Q: The target is the TnpV protein from Eubacteriales: MEMTYTEVDGYFYPGLTLPDAEEHRPLGKYGLLWKTYLKRHRPMMYDRLLLVGKLDVHLRKIDALAAEQVDRIIADLAAKEGVDEQLKAADQLRWVGLMNSFKAAAEEQVLREIVYG

The starting binder is a nanobody: QVQLQESGGGLVQAGGSLRLSCAASGYSISSLSMAWYRQAPGKEREFVAAINLFDDTEYADSVKGRFTISRDNAKNTVYLQMNSLKPEDTAVYYCAAKAGVFPNNFKYWGQGTQVTVSS

Structure prediction before any mutation:
Amino acid sequence: MEMTYTEVDGYFYPGLTLPDAEEHRPLGKYGLLWKTYLKRHRPMMYDRLLLVGKLDVHLRKIDALAAEQVDRIIADLAAKEGVDEQLKAADQLRWVGLMNSFKAAAEEQVLREIVYG
Amino acid sequence: QVQLQESGGGLVQAGGSLRLSCAASGYSISSLSMAWYRQAPGKEREFVAAINLFDDTEYADSVKGRFTISRDNAKNTVYLQMNSLKPEDTAVYYCAAKAGVFPNNFKYWGQGTQVTVSS
């Protein structure tokens, strides 16, 4: 008994396969924001990508790019301000506060430049 | 962070061709939108061509059909093939890059390369 079943509207259909976990990994925050932006402000582009089956790949590329840029900006800010593992060990509350502020600044920049740009 | 180096400019007669190169370092161009701008003496910098990370291209009306933007991700380099050159194409050509899809608000810029088209 080798059949796979897929649930659609509460019904199970034999012969359909469950989506590949890699292909359906949860989209990150930036990918979701990009999707919303495309649907609202670039509906023709959104519909074209959906129609040709490339929407998910497109969204995941932007999601990964944005996440990478946020991480790079945080690292640059931490290096510039001298925020490192030594500070974390000496004053953890201050370290957390600084890192959170760097993340907020990085996200603002990345959203402006990559997602809404 | 991203460093851009243009090359391939020079003096060419009208009707001739040049290929400009923009070598990038510090980041992969496969994740960037890249563009060429130009600036003639006494004029504002103007858009020439762009290619985004999905290989969508855009051209200024003044260069459509004559210029072609392309990229080679393996060499981390963007090209501008300029054919049927006219004296009005004379300018300093700048390479630009950003992380994002739309060809606006470019963050990284090269130093420029001079293109001179004599009649």

Where do they meet?

A: On a mostly helical surface. With each chain numbered sequentially, binder Tyr27 in CDR1 hydrogen-bonds to target Glu68 and Gln69, and Phe54 in CDR2 rests against target His58, Lys61 and Ile62. In CDR3, Val101 and Phe102 cover a patch around target Trp34. The structures are computed rather than measured, so read every effect on binding as a prediction.

Q: What does isoleucine in place of the binder's Ala99 do?

A: Predicted binding is improved, and this mutant becomes the current lead. Alanine at this CDR3 position contacts only target Ile114, while isoleucine also reaches Leu65 and Gln69, probably burying more nonpolar surface.

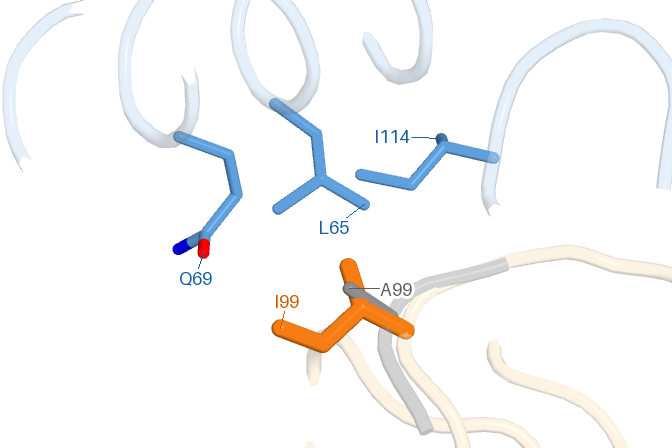
Isoleucine (orange) in place of Ala99 (gray), with target Leu65, Gln69 and Ile114 in blue. The close-ups each come from a single predicted structure, whose polar contacts are dashed; some don't hold up in repeat predictions, and the text doesn't count them.

Q: And serine in place of Lys98, with lysine in place of Ile99?

A: This mutant is predicted to bind more weakly. Binder position 98 loses its hydrogen bond to the target's Gly117 backbone, and Lys99 gives up isoleucine's packing. The nanobody shifts, and its new contacts, including a backbone hydrogen bond from Val101 to target Ile114, apparently fail to compensate.

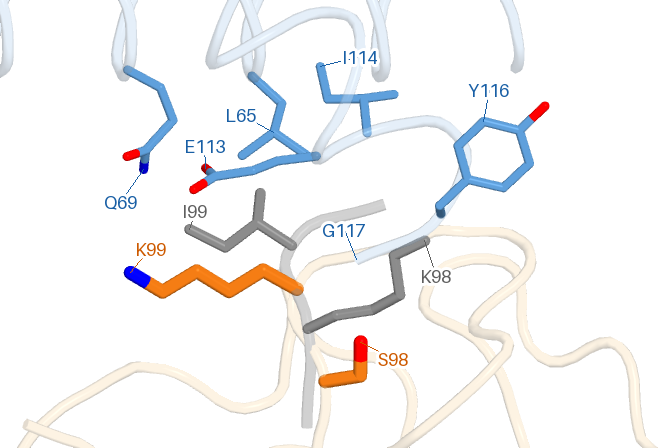
Serine in place of Lys98 and lysine in place of Ile99, with target Glu113, Ile114 and Gly117.

Q: What about isoleucine in place of Gly100 and tryptophan in place of Phe102, both in CDR3?

A: Predicted binding is greatly reduced, with no reliable bound arrangement. In the current lead, Gly100 grazes target Ile114, and Phe102 nestles among target Trp34, Tyr37, Arg42 and Gly117. Either larger side chain might crowd the loop.

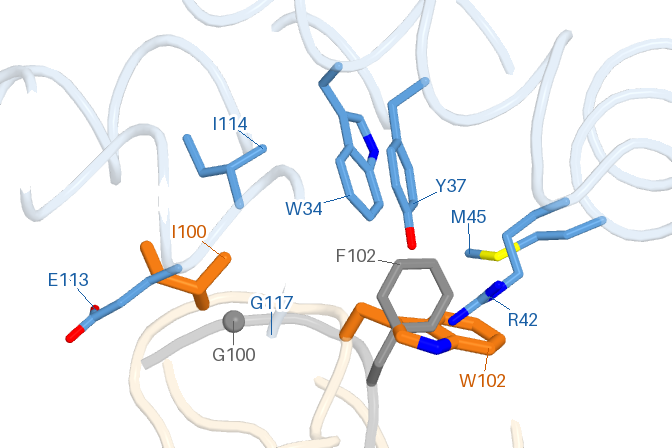
Isoleucine in place of Gly100 and tryptophan in place of Phe102, with target Trp34, Tyr37 and Ile114.

Q: Tyrosine in place of Ser33 in CDR1, and aspartate in place of Asn104 in CDR3?

A: The pair is predicted to be very damaging, leaving the binder's placement uncertain. Ser33 has no consistent target contact and Asn104 only brushes target Gly117, so the contacts don't explain it.

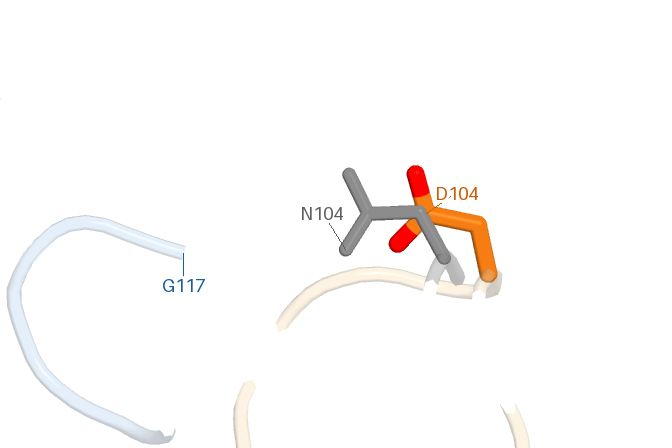
Aspartate in place of Asn104, with target Gly117.

Q: How about glutamate in place of Asn104, alone?

A: Predicted binding is essentially unchanged, so the current lead stays. A faint contact with target Gly117 gives way to an equally faint one with Arg42, and binder Ser31 stops packing against target Leu65.

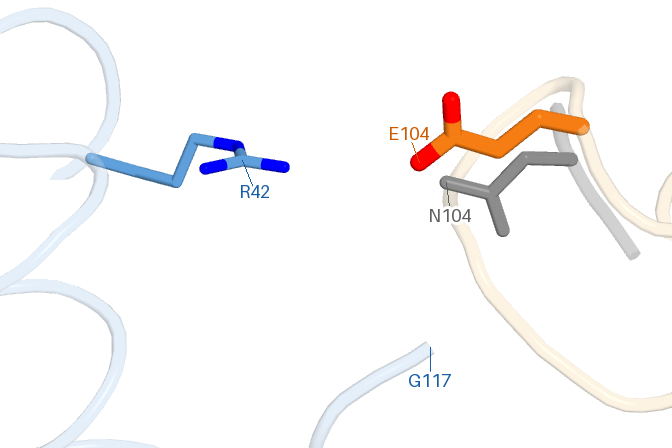
Glutamate in place of Asn104, with target Arg42 and Gly117.

Q: What follows from leucine in place of Asp56 and tyrosine in place of Lys107?

A: Much weaker binding is predicted, and no dependable complex emerges. Asp56 in CDR2 lies at the edge of target Arg48, while Lys107 in CDR3 forms a salt bridge with target Glu113. Removing these complementary charges may be the cost.

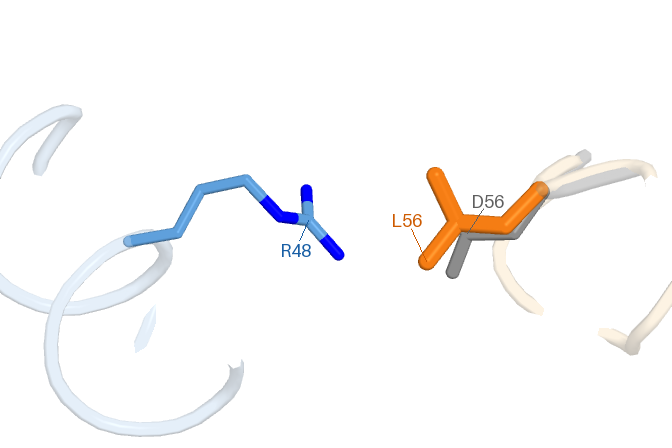
Leucine in place of Asp56, overlaid on the earlier design's pose, with target Arg48.

Q: And alanine in place of Ser31, with tryptophan in place of Phe54?

A: Predicted binding is sharply reduced. Ser31 in CDR1 leans on target Leu65, and Phe54 fits against target His58, Lys61 and Ile62. The larger ring may not fit there, but the mutant's pose is unreliable and either edit could be responsible.

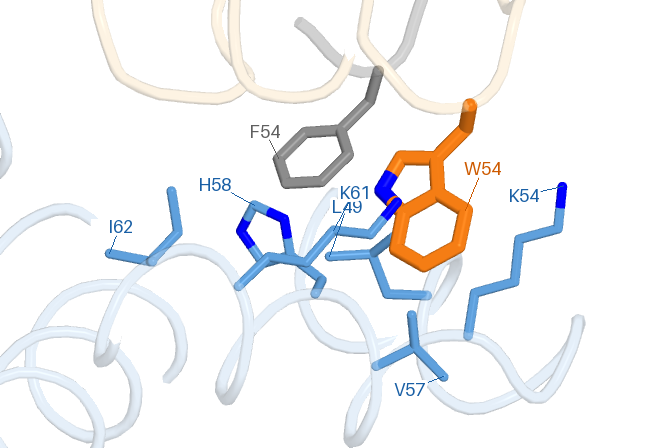
Tryptophan in place of Phe54, with target His58, Lys61 and Ile62.

Q: What about phenylalanine in place of Pro103, together with glutamate in place of Asn104?

A: This mutant is predicted to bind more tightly, and both edits join Ile99 in the current lead. Where asparagine skims target Gly117, Glu104 forms a salt bridge with target Arg42. Binder Phe102 gains contact with target Leu38, though Ser30 in CDR1 loses a backbone hydrogen bond to target Lys61. Neither residue at 103 steadily touches the target. Since glutamate alone makes little difference, replacing the rigid proline may let CDR3 position its neighbors better.

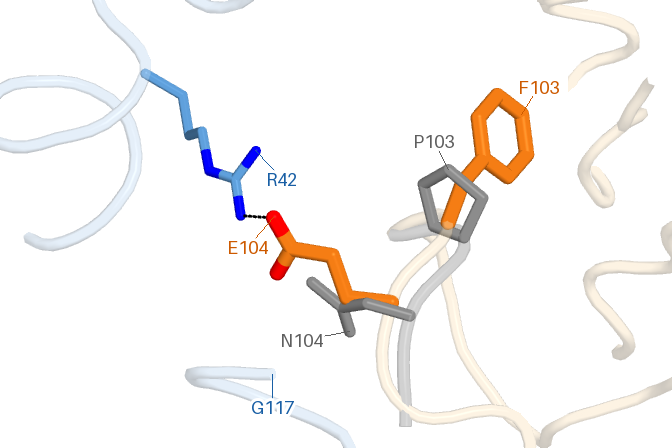
Phenylalanine in place of Pro103 and glutamate in place of Asn104, with target Arg42 and Gly117.

Q: Aspartate in place of Phe102, and proline in place of Glu104?

A: Together they are predicted to be severely damaging, and the binder cannot be placed with confidence. They remove both the ring lying against target Trp34, Tyr37 and Leu38 and the salt bridge to Arg42. Aspartate's charge probably suits that nonpolar patch poorly.

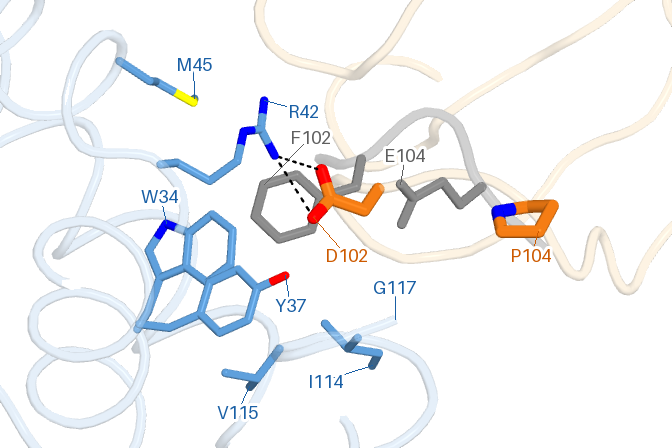
Aspartate in place of Phe102 and proline in place of Glu104, with target Trp34, Tyr37 and Arg42.

Q: How does methionine in place of Tyr27 fare, with lysine in place of Asp56?

A: Predicted binding is much reduced, with no trustworthy pose. In the current lead, Tyr27 hydrogen-bonds to target Gln69, and Asp56 forms a salt bridge with target Arg48. Methionine lacks tyrosine's hydroxyl, and lysine may repel the arginine.

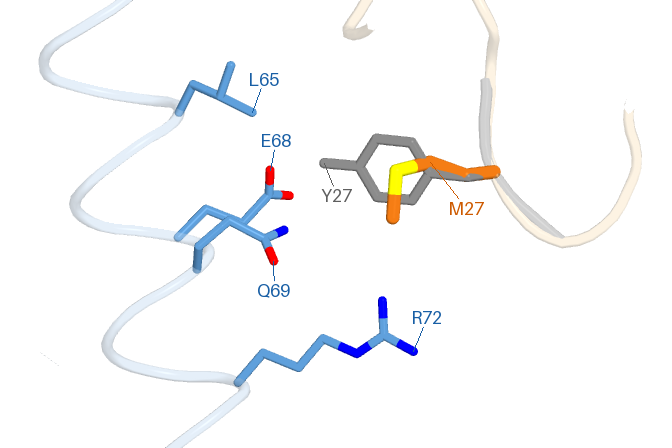
Methionine in place of Tyr27, overlaid on the earlier design's pose, with target Glu68, Gln69 and Arg72.

Q: And leucine in place of Ser31?

A: It is predicted to bind more weakly. Both side chains rest on target Leu65, so the extra nonpolar bulk finds no new partner. Binder Gln1, in the framework, also loses its packing against target Arg72, which may contribute.

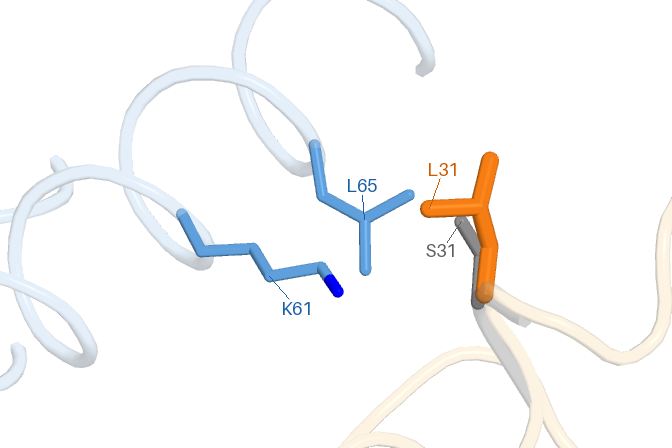
Leucine in place of Ser31, with target Lys61 and Leu65.

Q: What does tryptophan in place of Gly100 do?

A: The edit is predicted to be highly damaging, leaving the docking unresolved. Glycine lightly touches target Leu65 and Ile114, in a space that may have no room for a side chain.

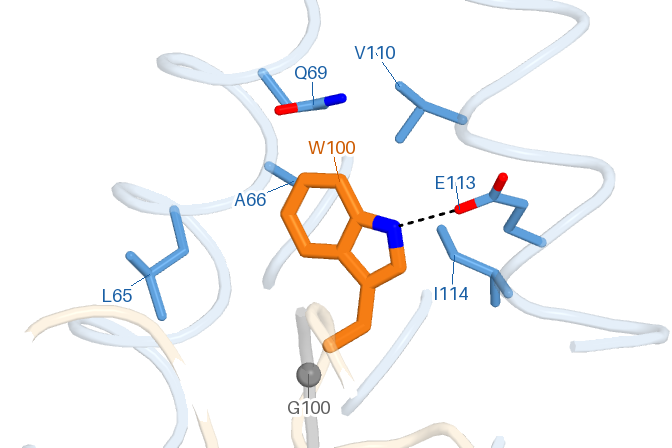
Tryptophan in place of Gly100, with target Leu65, Glu113 and Ile114.

Q: What about glutamate in place of Ser31 and serine in place of Ile99?

A: Predicted binding is improved, making this the current lead. Glu31 keeps the contact with target Leu65, despite the like charge of target Glu68 nearby. Ser99 lets go of target Leu65 and Gln69 and sits against Glu113 and Ile114.

Elsewhere, binder Tyr27 gains a hydrogen bond to target Arg72, and the backbones of Val101 and Phe102 both hydrogen-bond to the target's Gly117 backbone. Some packing against target Trp34, Ile62 and Arg72 is lost. Serine may let CDR3 settle into bonds that outweigh this loss, but neither edit can be credited alone.

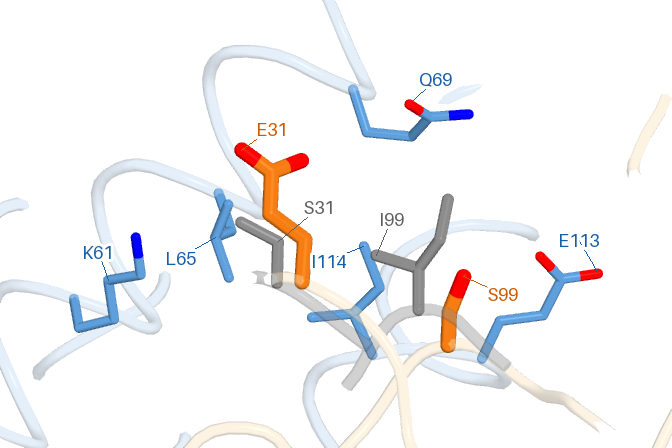
Glutamate in place of Ser31 and serine in place of Ile99, with target Leu65, Glu113 and Ile114.

Q: Alanine in place of Ser99, with glycine in place of Phe102?

A: This mutant is predicted to bind far more weakly, and its pose is uncertain. Alanine removes a hydroxyl beside target Glu113 and Ile114. Glycine deletes the ring contacting target Tyr37, Leu38, Arg42 and Tyr116, plausibly the greater loss, though the effects aren't separated.

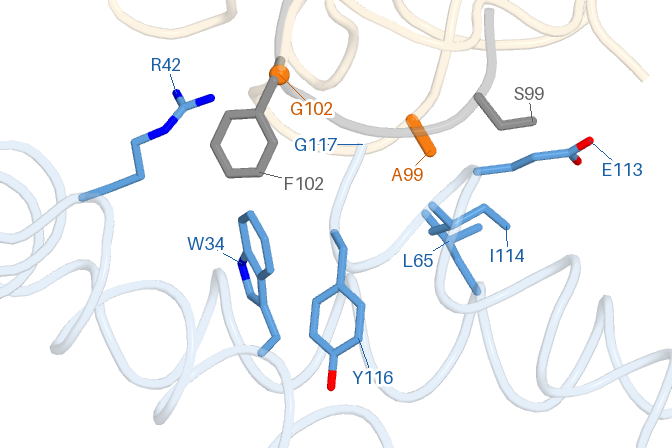
Alanine in place of Ser99 and glycine in place of Phe102, with target Arg42, Ile114 and Tyr116.

Q: And arginine in place of Lys98, with aspartate in place of Gly100?

A: Predicted binding is greatly reduced, without a reliable complex to inspect. Arginine keeps the charge but may not reproduce lysine's hydrogen bond to target Gly117. Aspartate adds bulk and negative charge where glycine approaches target Glu113.

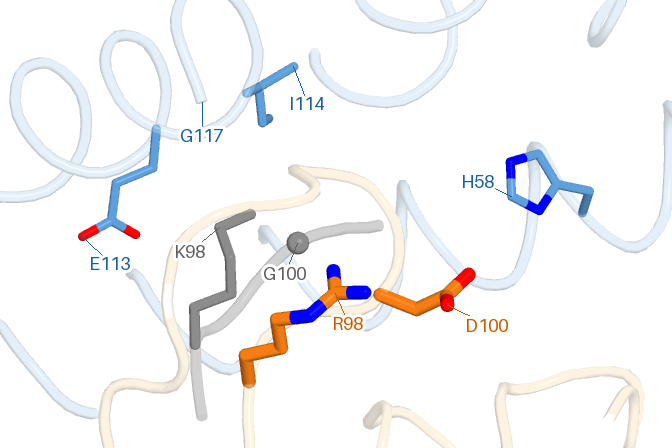
Arginine in place of Lys98 and aspartate in place of Gly100, with target Glu113, Ile114 and Gly117.

Q: How about serine in place of Lys98 by itself?

A: That is predicted to be very damaging, and no convincing pose remains. Serine is probably too short to reach the target's Gly117 backbone as lysine does.

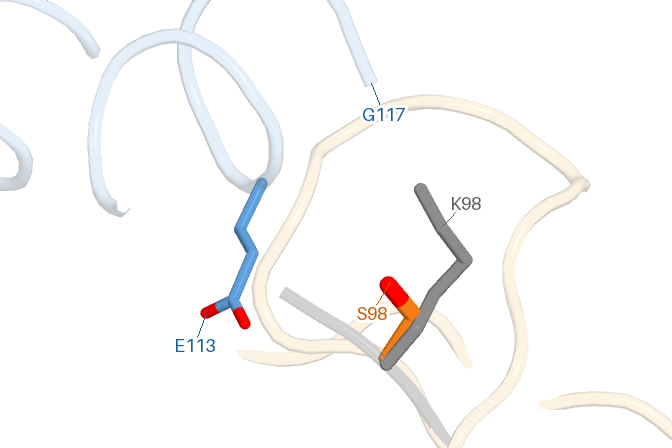
Serine in place of Lys98, overlaid on the earlier design's pose, with target Glu113 and Gly117.

Q: And serine in place of Gly100?

A: Predicted binding is strongly reduced, with the binder's position in doubt. Glycine only skims target Glu113, Ile114 and Gly117, yet every mutant replacing it fares badly. This suggests the loop needs its tiny size or backbone flexibility.

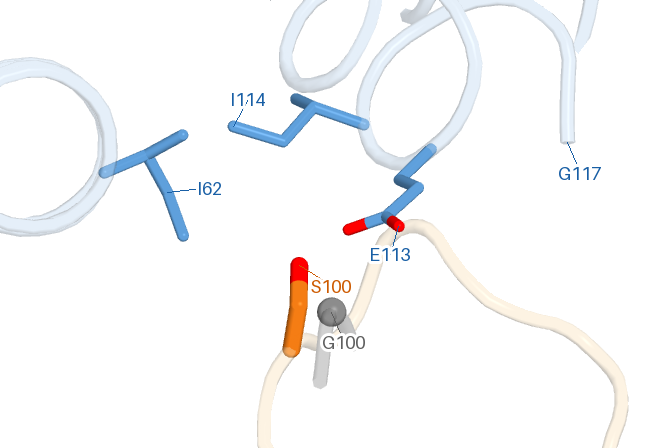
Serine in place of Gly100, with target Glu113, Ile114 and Gly117.

Q: Which design ranks highest overall?

A: The one carrying Glu31, Ser99, Phe103 and Glu104. It has a confidently modeled interface and is predicted to bind far more tightly than the start: QVQLQESGGGLVQAGGSLRLSCAASGYSISELSMAWYRQAPGKEREFVAAINLFDDTEYADSVKGRFTISRDNAKNTVYLQMNSLKPEDTAVYYCAAKSGVFFENFKYWGQGTQVTVSS

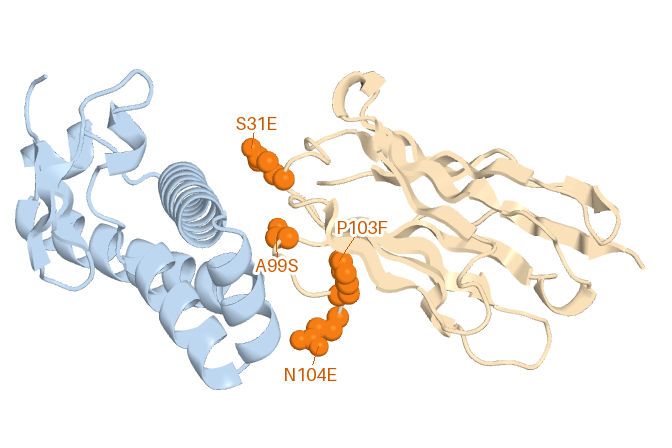
The whole final complex, with the target pale blue, the binder pale orange and side chains that differ from the start as orange spheres.

Q: What does this target want from a binder?

A: The predictions favor a CDR3 fitted closely around target Gly117, hydrogen-bonding to it through Lys98 and the backbones of Val101 and Phe102. They favor phenylalanine at binder position 102 for the patch around target Tyr37 and Leu38, and at 54 for target His58, Lys61 and Ile62, with binder Tyr27 supplying a hydrogen bond.

Complementary charges complete the preferred interface: binder Asp56, Glu104 and Lys107 pair with target Arg48, Arg42 and Glu113, respectively. Glu104 is favored together with Phe103, and Ser99 together with Glu31.

The predictions argue against any side chain at binder position 100, shortening Lys98, or leucine at 31. They also discourage changing the contacting aromatic rings or breaking the charge pairs, although that evidence comes only from combined edits.